Q: What is the target, and where does the binder sit?

A: It is a fungal thiamine pyrophosphokinase. The 92-residue minibinder lays two helices across a helical stretch and neighbouring loops. All structures and binding effects here are computed, not measured.

Q: The target is: MTTTLSPLPFLRSPSSTGHKPNPATTGLVILNTPIPAGDILQHIWQHSSFHICADGGANRLHDFDPSLTPSLIHGDLDSLRPDVRDFYTRKGVDVSLNDDQYSTDLAKCVGQTLRALPGATDVVVLGSLGGRVDHGLGLVSELGREALRRAPVRLWLVSEQSISFVLLKGKTGIEVPLAEGLSTQNVGIMPAYGLAHITIEGFEWDVQDWEMEMGGQVSSSNHLKRDMVTVETDKEVLFTVERRQH

The starting binder is: SIEEYLEELDKEFNKVLKEFYRETKQLYQQMRQVQQQIREAEREGDEEKAKKLRKQLKQLMKEAFQTMQKYMKIFQKFHELFEEGYEELREQ

The two are predicted to dock like this:
């Protein structure tokens, strides 16, 4: 059975004629990382119906666009500024403490999203893989756990430069229409979760049963040659699509 | 039970994540301090001090790289355990 994934619909303008996600089954998690410039937050917001800030993620939202009101601010609250807390509390936003030391802000917020949207099909996570390398490694590692734990719910990590998501074992079709101008043709397939053997089709550098591992050979700099590509893998891998910058 | 196993595995993973962030934070803070000292030595024209500090910075960068490699392997092992555990849970 071949699963088909489409990362770009979440980024589409509301006025676009392309396929759009169902907001009623889509959640948005805002982590404590810089929010991408331009209209992308507004577009994702309109394609989602539950908007949760992870602790200091509320500071990011407030400083970026104080007119957007999240559904919930959640976490151990140790990085939430008092003035931001007061601002959202006056707007009626719940601020809920979860100081479970054996859970992370990402895990807590995904859990809350799925509780609020029991029919959820997708969770978009605004977070950055850039900046400090340790934060990127940790976030990729957590994304792997969440992808396994929350399947078949799809998790999409959106940052300034990219959309990243975990491909589960088996064959996956990935639809990235290049003509829309939301992405470049640049993609990466990273063996972030261990030794993997991949067979891919529709890329500039197609391979069959090709062994990948971190520190060995990887497909970190490949190009889409078609709008629909396929990846077959015997191990979870991280797929990254480069966003088109303005 | 497999559920209890996965809950304990999750707690251990999150504990290791916190240790990773703590260790790398300490290393990055030390590197930033040495970088600042290099810039100060260069402004003062003290090339002997700057040379010593650049060697110290290279050693810290090596330690940071080794730390990243160490935790990458640890996280991959956790991923394998999660993979097996959730596969088993879904078969029930």
């Amino acid at each position: 059975m071949t699963t088909t994934l489409s990362p770009l619909p979440f980024l589409r303008s509301p006025s676009s004629t392309g396929h759009k996600p169902n907001p009623a089954t889509t959640g948005l998690v805002i982590l404590n990382t810089p929010i991408p410039a331009g209209d992308i937050l507004q577009h994702i917001w309109q394609h989602s119906s539950f908007h949760i800030c992870a602790d200091g993620g509320a500071n990011r939202l407030h400083d970026f666009d104080p007119s957007l009101t999240p559904s919930l601010i959640h976490g151990d609250l140790d990085s939430l500024r008092p003035d931001v807390r007061d601002f959202y509390t006056r707007k009626g936003v719940d601020v809920s403490l979860n100081d479970d030391q054996y859970s992370t802000d990402l895990a807590k917020c995904v859990g809350q999203t799925l509780r609020a949207l029991p029919g959820a099909t997708d969770v978009v996570v605004l977070g950055s893989l850039g900046g400090r390398v340790d934060h990127g490694l940790g976030l990729v590692s957590e994304l792997g756990r969440e992808a396994l734990r929350r399947a078949p719910v799809r998790l999409w990590l959106v940052s300034e430069q990219s959309i990243s998501f975990v491909l589960l074992k088996g064959k996956t079709g990935i639809e990235v229409p290049l003509a829309e101008g939301l992405s470049t043709q640049n993609v990466g397939i990273m063996p972030a979760y261990g030794l993997a053997h991949i067979t891919i089709e529709g890329f500039e550098w197609d391979v069959q049963d090709w062994e990948m591992e971190m520190g060995g050979q990887v497909s970190s700099s490949n190009h889409l040659k078609r709008d629909m590509v396929t990846v077959e893998t015997d191990k979870e891998v991280l797929f990254t699509v480069e966003r088109r910058q303005h | 039970s497999i559920e209890e196993y996965l809950e304990e595995l999750d707690k251990e993973f999150n504990k290791v994540l916190k240790e990773f962030y703590r260790e790398t934070k300490q290393l990055y803070q030390q590197m930033r301090q040495v970088q600042q000292q290099i810039r100060e030595a260069e402004r003062e024209g003290d090339e002997e001090k700057a040379k010593k500090l650049r060697k110290q910075l290279k050693q810290l960068m090596k330690e940071a790289f080794q730390t990243m490699q160490k935790y990458m392997k640890i996280f991959q092992k956790f991923h394998e355990l999660f993979e097996e555990g959730y596969e088993e849970l879904r078969e029930q």

Mutated residues are always the binder's, and the partners they touch are the target's. One candidate has isoleucine in place of Met68 and tyrosine in place of Met72, in helix 2. Met68 touches Val133, Asp134 and Leu137; Met72 touches Met214. Is it predicted to stick better?

A: No, worse. Tyr72 adds Leu137, but Ile68 keeps only Val133, and binder Gln76 loses Tyr193. Either mutation could be responsible.

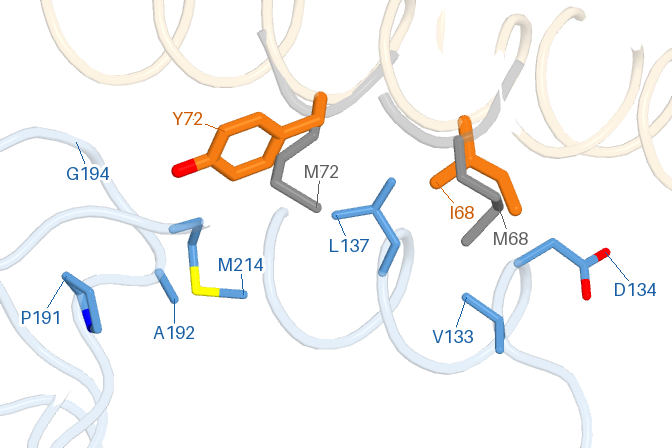
Isoleucine 68 and tyrosine 72 near target Leu137 and Met214, with old side chains gray, new ones orange and target residues blue. Only one of the repeated predictions is pictured each time, with dashes for its possible hydrogen bonds; some don't hold up in repeat predictions, and the text doesn't count them.

Q: Next come aspartate in place of Asn14 and serine in place of Thr24, in helix 1, with isoleucine in place of Met68 and serine in place of Gln76. Asn14 hydrogen-bonds to Arg145 and Tyr102's backbone, Thr24 to Asp134; Gln76 lies against Tyr193 and Gly194. Better or worse?

A: Worse; predicted binding drops. Asp14 forms a salt bridge with Arg145, but the hydrogen bonds to Tyr102 and Asp134 vanish, and Ser76 and Ile68 reach little. Unlike asparagine, aspartate cannot donate a side-chain hydrogen bond, which may contribute.

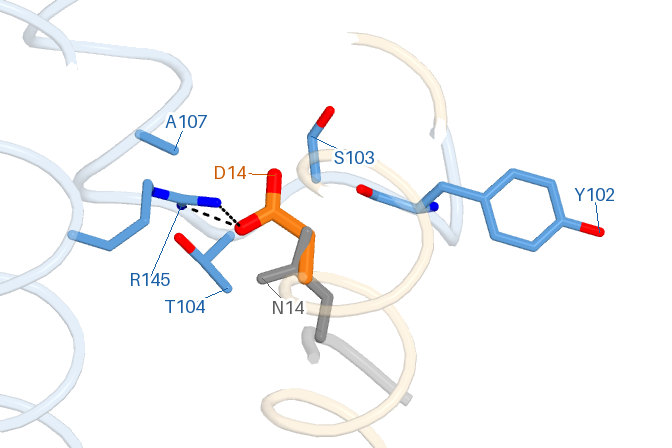
Aspartate 14 beside target Tyr102 and Arg145.

Q: What affinity change is expected with arginine in place of Phe13, asparagine in place of Leu17, leucine in place of Phe75 and tryptophan in place of Glu80? Phe13 covers Ser141, Glu142 and Arg145; Leu17, Gly138 and Glu142; Phe75, Leu137 and Ser141. Glu80 grazes Lys235.

A: A large predicted decrease. Arg13 hydrogen-bonds to Ser141 but leaves Arg145, and Asn17 disengages, while positions 75 and 80 keep their partners. Losing nonpolar cover over the target helix probably hurts.

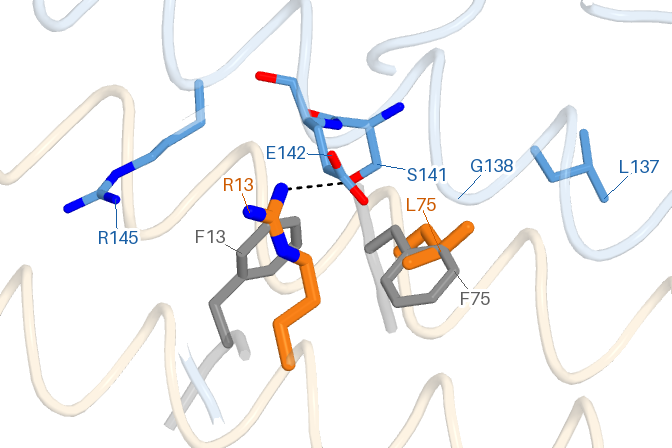
Arginine 13 and leucine 75 around target Leu137, Ser141 and Glu142.

Q: How is the bound state affected by phenylalanine in place of Asn14, methionine in place of Lys18, leucine in place of Gln76 and lysine in place of Glu83? Lys18 bonds to Gln101's backbone; Glu83 pairs with Lys169 and Lys235 but sits near Glu236.

A: It is strongly destabilised in the model. Phe14 and Met18 make no hydrogen bonds, Leu76 keeps only Tyr193, and Lys83 pairs with Glu236 but faces positive Lys235. The lost polar contacts may explain it.

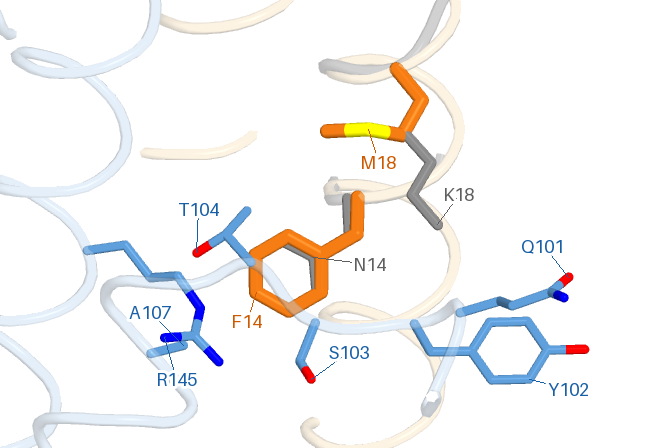
Phenylalanine 14 and methionine 18 along the target loop from Gln101 to Thr104.

Q: Do glutamate in place of Phe13 and lysine in place of Asn14, both now touching Arg145, improve binding?

A: No, predicted binding is far worse, with no reliable placement of the binder. Plausibly the ring is missed, and lysine repels Arg145.

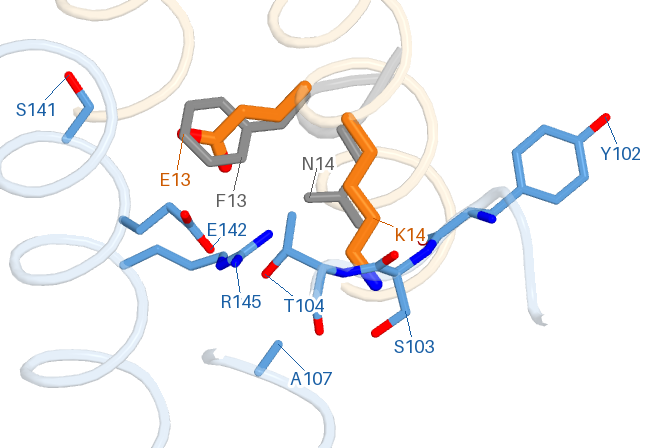
Glutamate 13 and lysine 14, overlaid on the earlier pose near target Glu142 and Arg145.

Q: Consider histidine in place of Phe20, which touches Asp134 and Leu137, and isoleucine in place of Tyr86, which touches Leu148 and Arg149. Better or worse?

A: Worse, by prediction. Ile86 keeps both partners, but His20 leaves Asp134, as does binder Thr24's hydrogen bond. A more polar ring may unsettle this patch.

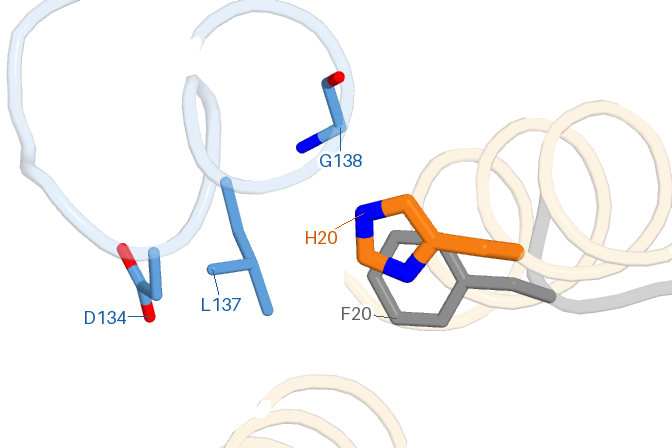
Histidine 20 near target Asp134 and Leu137.

Q: What affinity change is expected with phenylalanine in place of Met72, beside Met214, and leucine in place of His79? His79 touches Gly144, Leu148 and Tyr193 and hydrogen-bonds to Glu236.

A: A predicted decrease. Phe72 adds Leu137 and Ala192, but Leu79 loses Leu148 and Glu236, suggesting position 79 needs a hydrogen-bond donor.

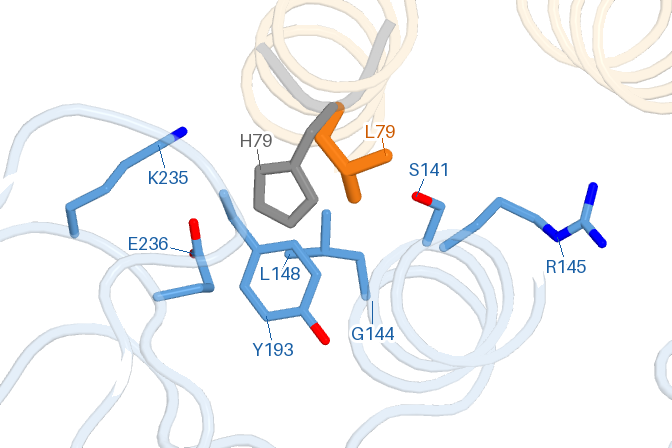
Leucine 79 among target Gly144, Tyr193 and Glu236.

Q: How does the bound state respond to tryptophan in place of Phe13 and methionine in place of Phe75, which both touch Ser141?

A: It is predicted to be destabilised. Trp13 gains no partners, Met75 only brushes Ser141, and binder Leu17 loses Gly138. The original rings seem to fit better.

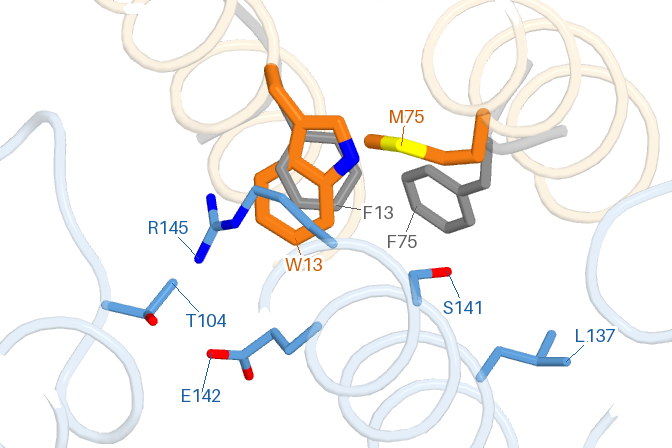
Tryptophan 13 and methionine 75 around target Ser141.

Q: Take threonine in place of Lys25, isoleucine in place of Met68, glutamine in place of His79 and alanine in place of Glu83. Lys25, in helix 1, skims Arg132; His79 and Glu83 both meet Glu236. Does this stick better?

A: Yes, predicted binding improves, making this the best design so far. Thr25 hydrogen-bonds to Arg132, Gln79 bonds to Glu236 and the backbone of Gly144 and Arg145, and Ala83 rests on Leu148. The new bonds and relief from like charges probably outweigh lost salt bridges and thinner packing on Leu137. Ile68 contributes little contact, and no single mutation can be credited.

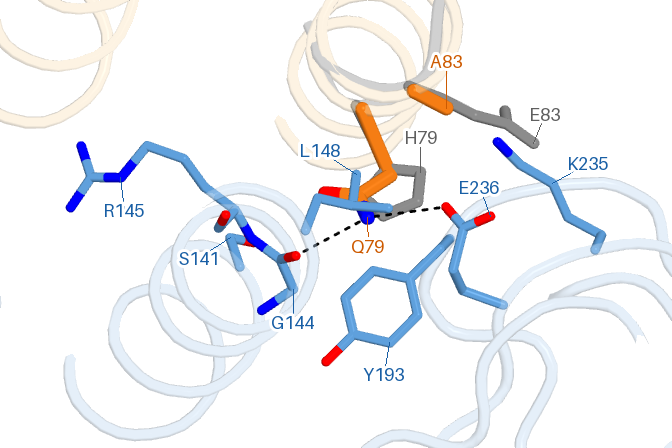
Glutamine 79 and alanine 83 near target Gly144, Leu148 and Glu236.

Q: Building on that, try glutamate in place of Thr25, Arg132's partner, and tyrosine in place of Ala64, which has no lasting contact from helix 2. Better or worse?

A: Better; predicted binding improves, and both mutations stay. Glu25 forms a salt bridge with Arg132, while Tyr64 reaches Val133 and hydrogen-bonds to Asp134. Charge pairing and the longer reach could both help.

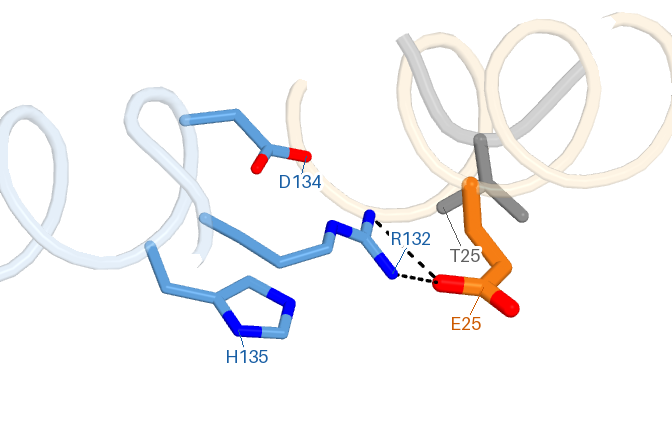
Glutamate 25 beside target Arg132.

Q: What affinity change is expected with valine in place of Tyr28, serine in place of Gln76, arginine in place of Gln79 and aspartate in place of Ala83? Tyr28 leans on Arg132; the others touch Tyr193 or Leu148.

A: A large predicted decrease, with no dependable binding arrangement. Arginine may crowd glutamine's niche, and aspartate may return a negative charge near Glu236.

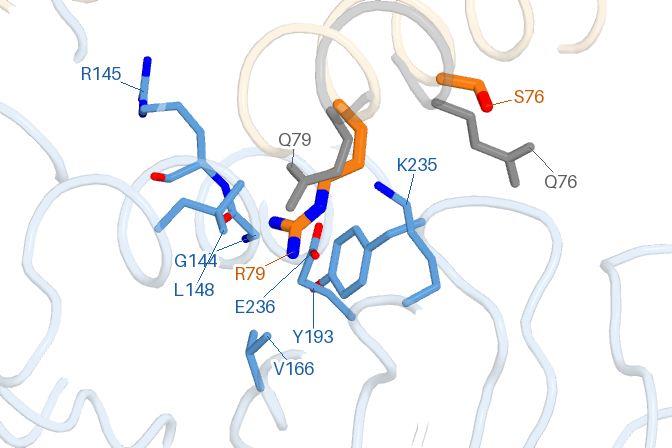
Arginine 79 and serine 76, overlaid on the earlier pose near target Tyr193 and Glu236.

Q: What happens to the bound state with glutamate in place of Phe20, against Asp134, and glycine in place of Ala83, against Leu148?

A: It is strongly destabilised in the prediction, and the binder's position is uncertain. Glutamate would likely repel Asp134, and glycine tends to loosen helices.

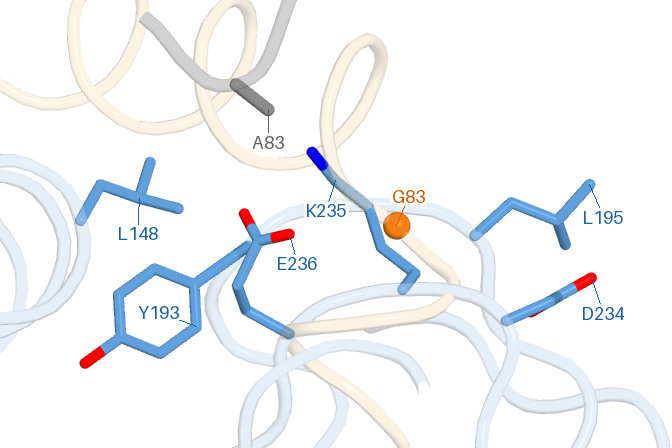
Glycine 83, overlaid on the earlier pose near target Leu148.

Q: Do glutamate in place of Gln76, on Tyr193 and Gly194, and aspartate in place of Glu80, just reaching Lys235, help it stick?

A: No, predicted binding is far worse. Neither holds a contact, the binder shifts, and its Gln79 loses the bond to Gly144. A charge at 76 may suit that uncharged patch poorly.

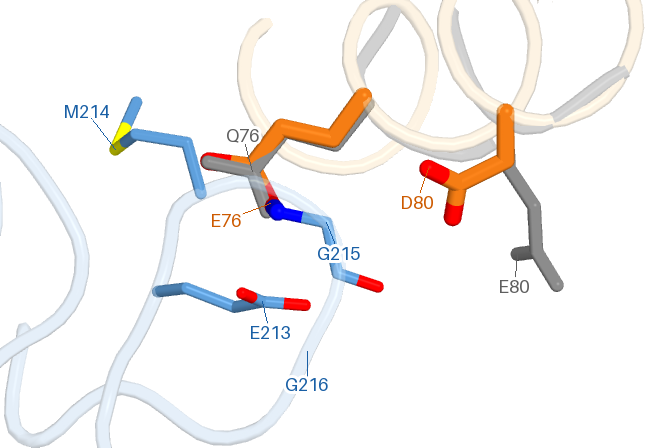
Glutamate 76 and aspartate 80 near target Met214, with the old binder overlaid on the new pose.

Q: Another candidate has phenylalanine in place of Lys18, which hydrogen-bonds to Gln101, and aspartate in place of Glu25, which pairs with Arg132. Better or worse?

A: Better in the prediction, so it becomes the best design so far. Phe18 trades Gln101 for Thr104, and Asp25 keeps the salt bridge. The ring may cover Thr104 better than methionine does, but the contacts don't clearly explain the gain.

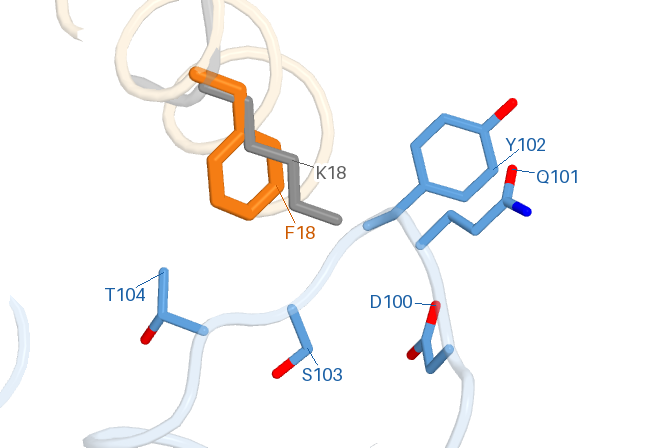
Phenylalanine 18 near target Gln101 and Thr104.

Q: What affinity change is expected with arginine in place of Lys11, phenylalanine in place of Leu17, arginine in place of Ile68 and histidine in place of Gln76? The old residues touch Tyr102, Gly138, Asp134 and Tyr193, respectively.

A: A large predicted decrease. The binder docks differently, with Phe17 against target Pro14 and His47, and Arg68 bonding to Gln46. Bulkier side chains may no longer fit the original site.

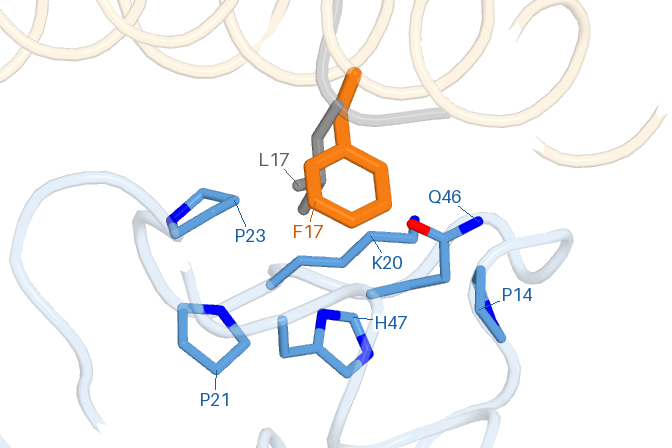
Phenylalanine 17 near target Pro14, Pro23 and His47, with the old binder overlaid on the new pose.

Q: Which design is best overall?

A: The one carrying Phe18, Asp25, Tyr64, Ile68, Gln79 and Ala83. It is predicted to bind far better than the start, with a confidently modelled interface.

Its sequence is: SIEEYLEELDKEFNKVLFEFYRETDQLYQQMRQVQQQIREAEREGDEEKAKKLRKQLKQLMKEYFQTIQKYMKIFQKFQELFAEGYEELREQ

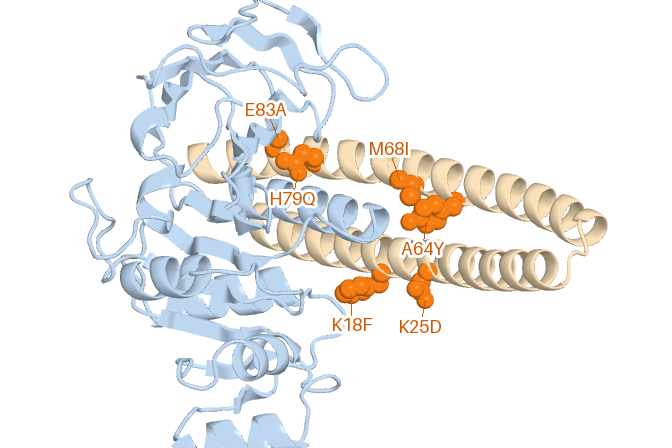
The final complex, with the target pale blue, the binder pale orange and side chains differing from the start as orange spheres.

Q: What does this target want from a binder?

A: The predictions favor nonpolar Phe13, Leu17, Phe20 and Phe75 along the target helix, and Phe18 on Thr104. They favor acids at binder positions 10, facing Arg145 and Arg149, and 25, facing Arg132, with Thr24 and Tyr64 hydrogen-bonding to Asp134. Neutral amides suit 14, 76 and 79, and alanine suits 83, against Leu148.

They disfavor charges at 13, 14, 20 or 76, replacing Leu17, leucine or arginine at 79, and glycine or charges at 83. Every candidate combines mutations, so each single-position preference remains an inference.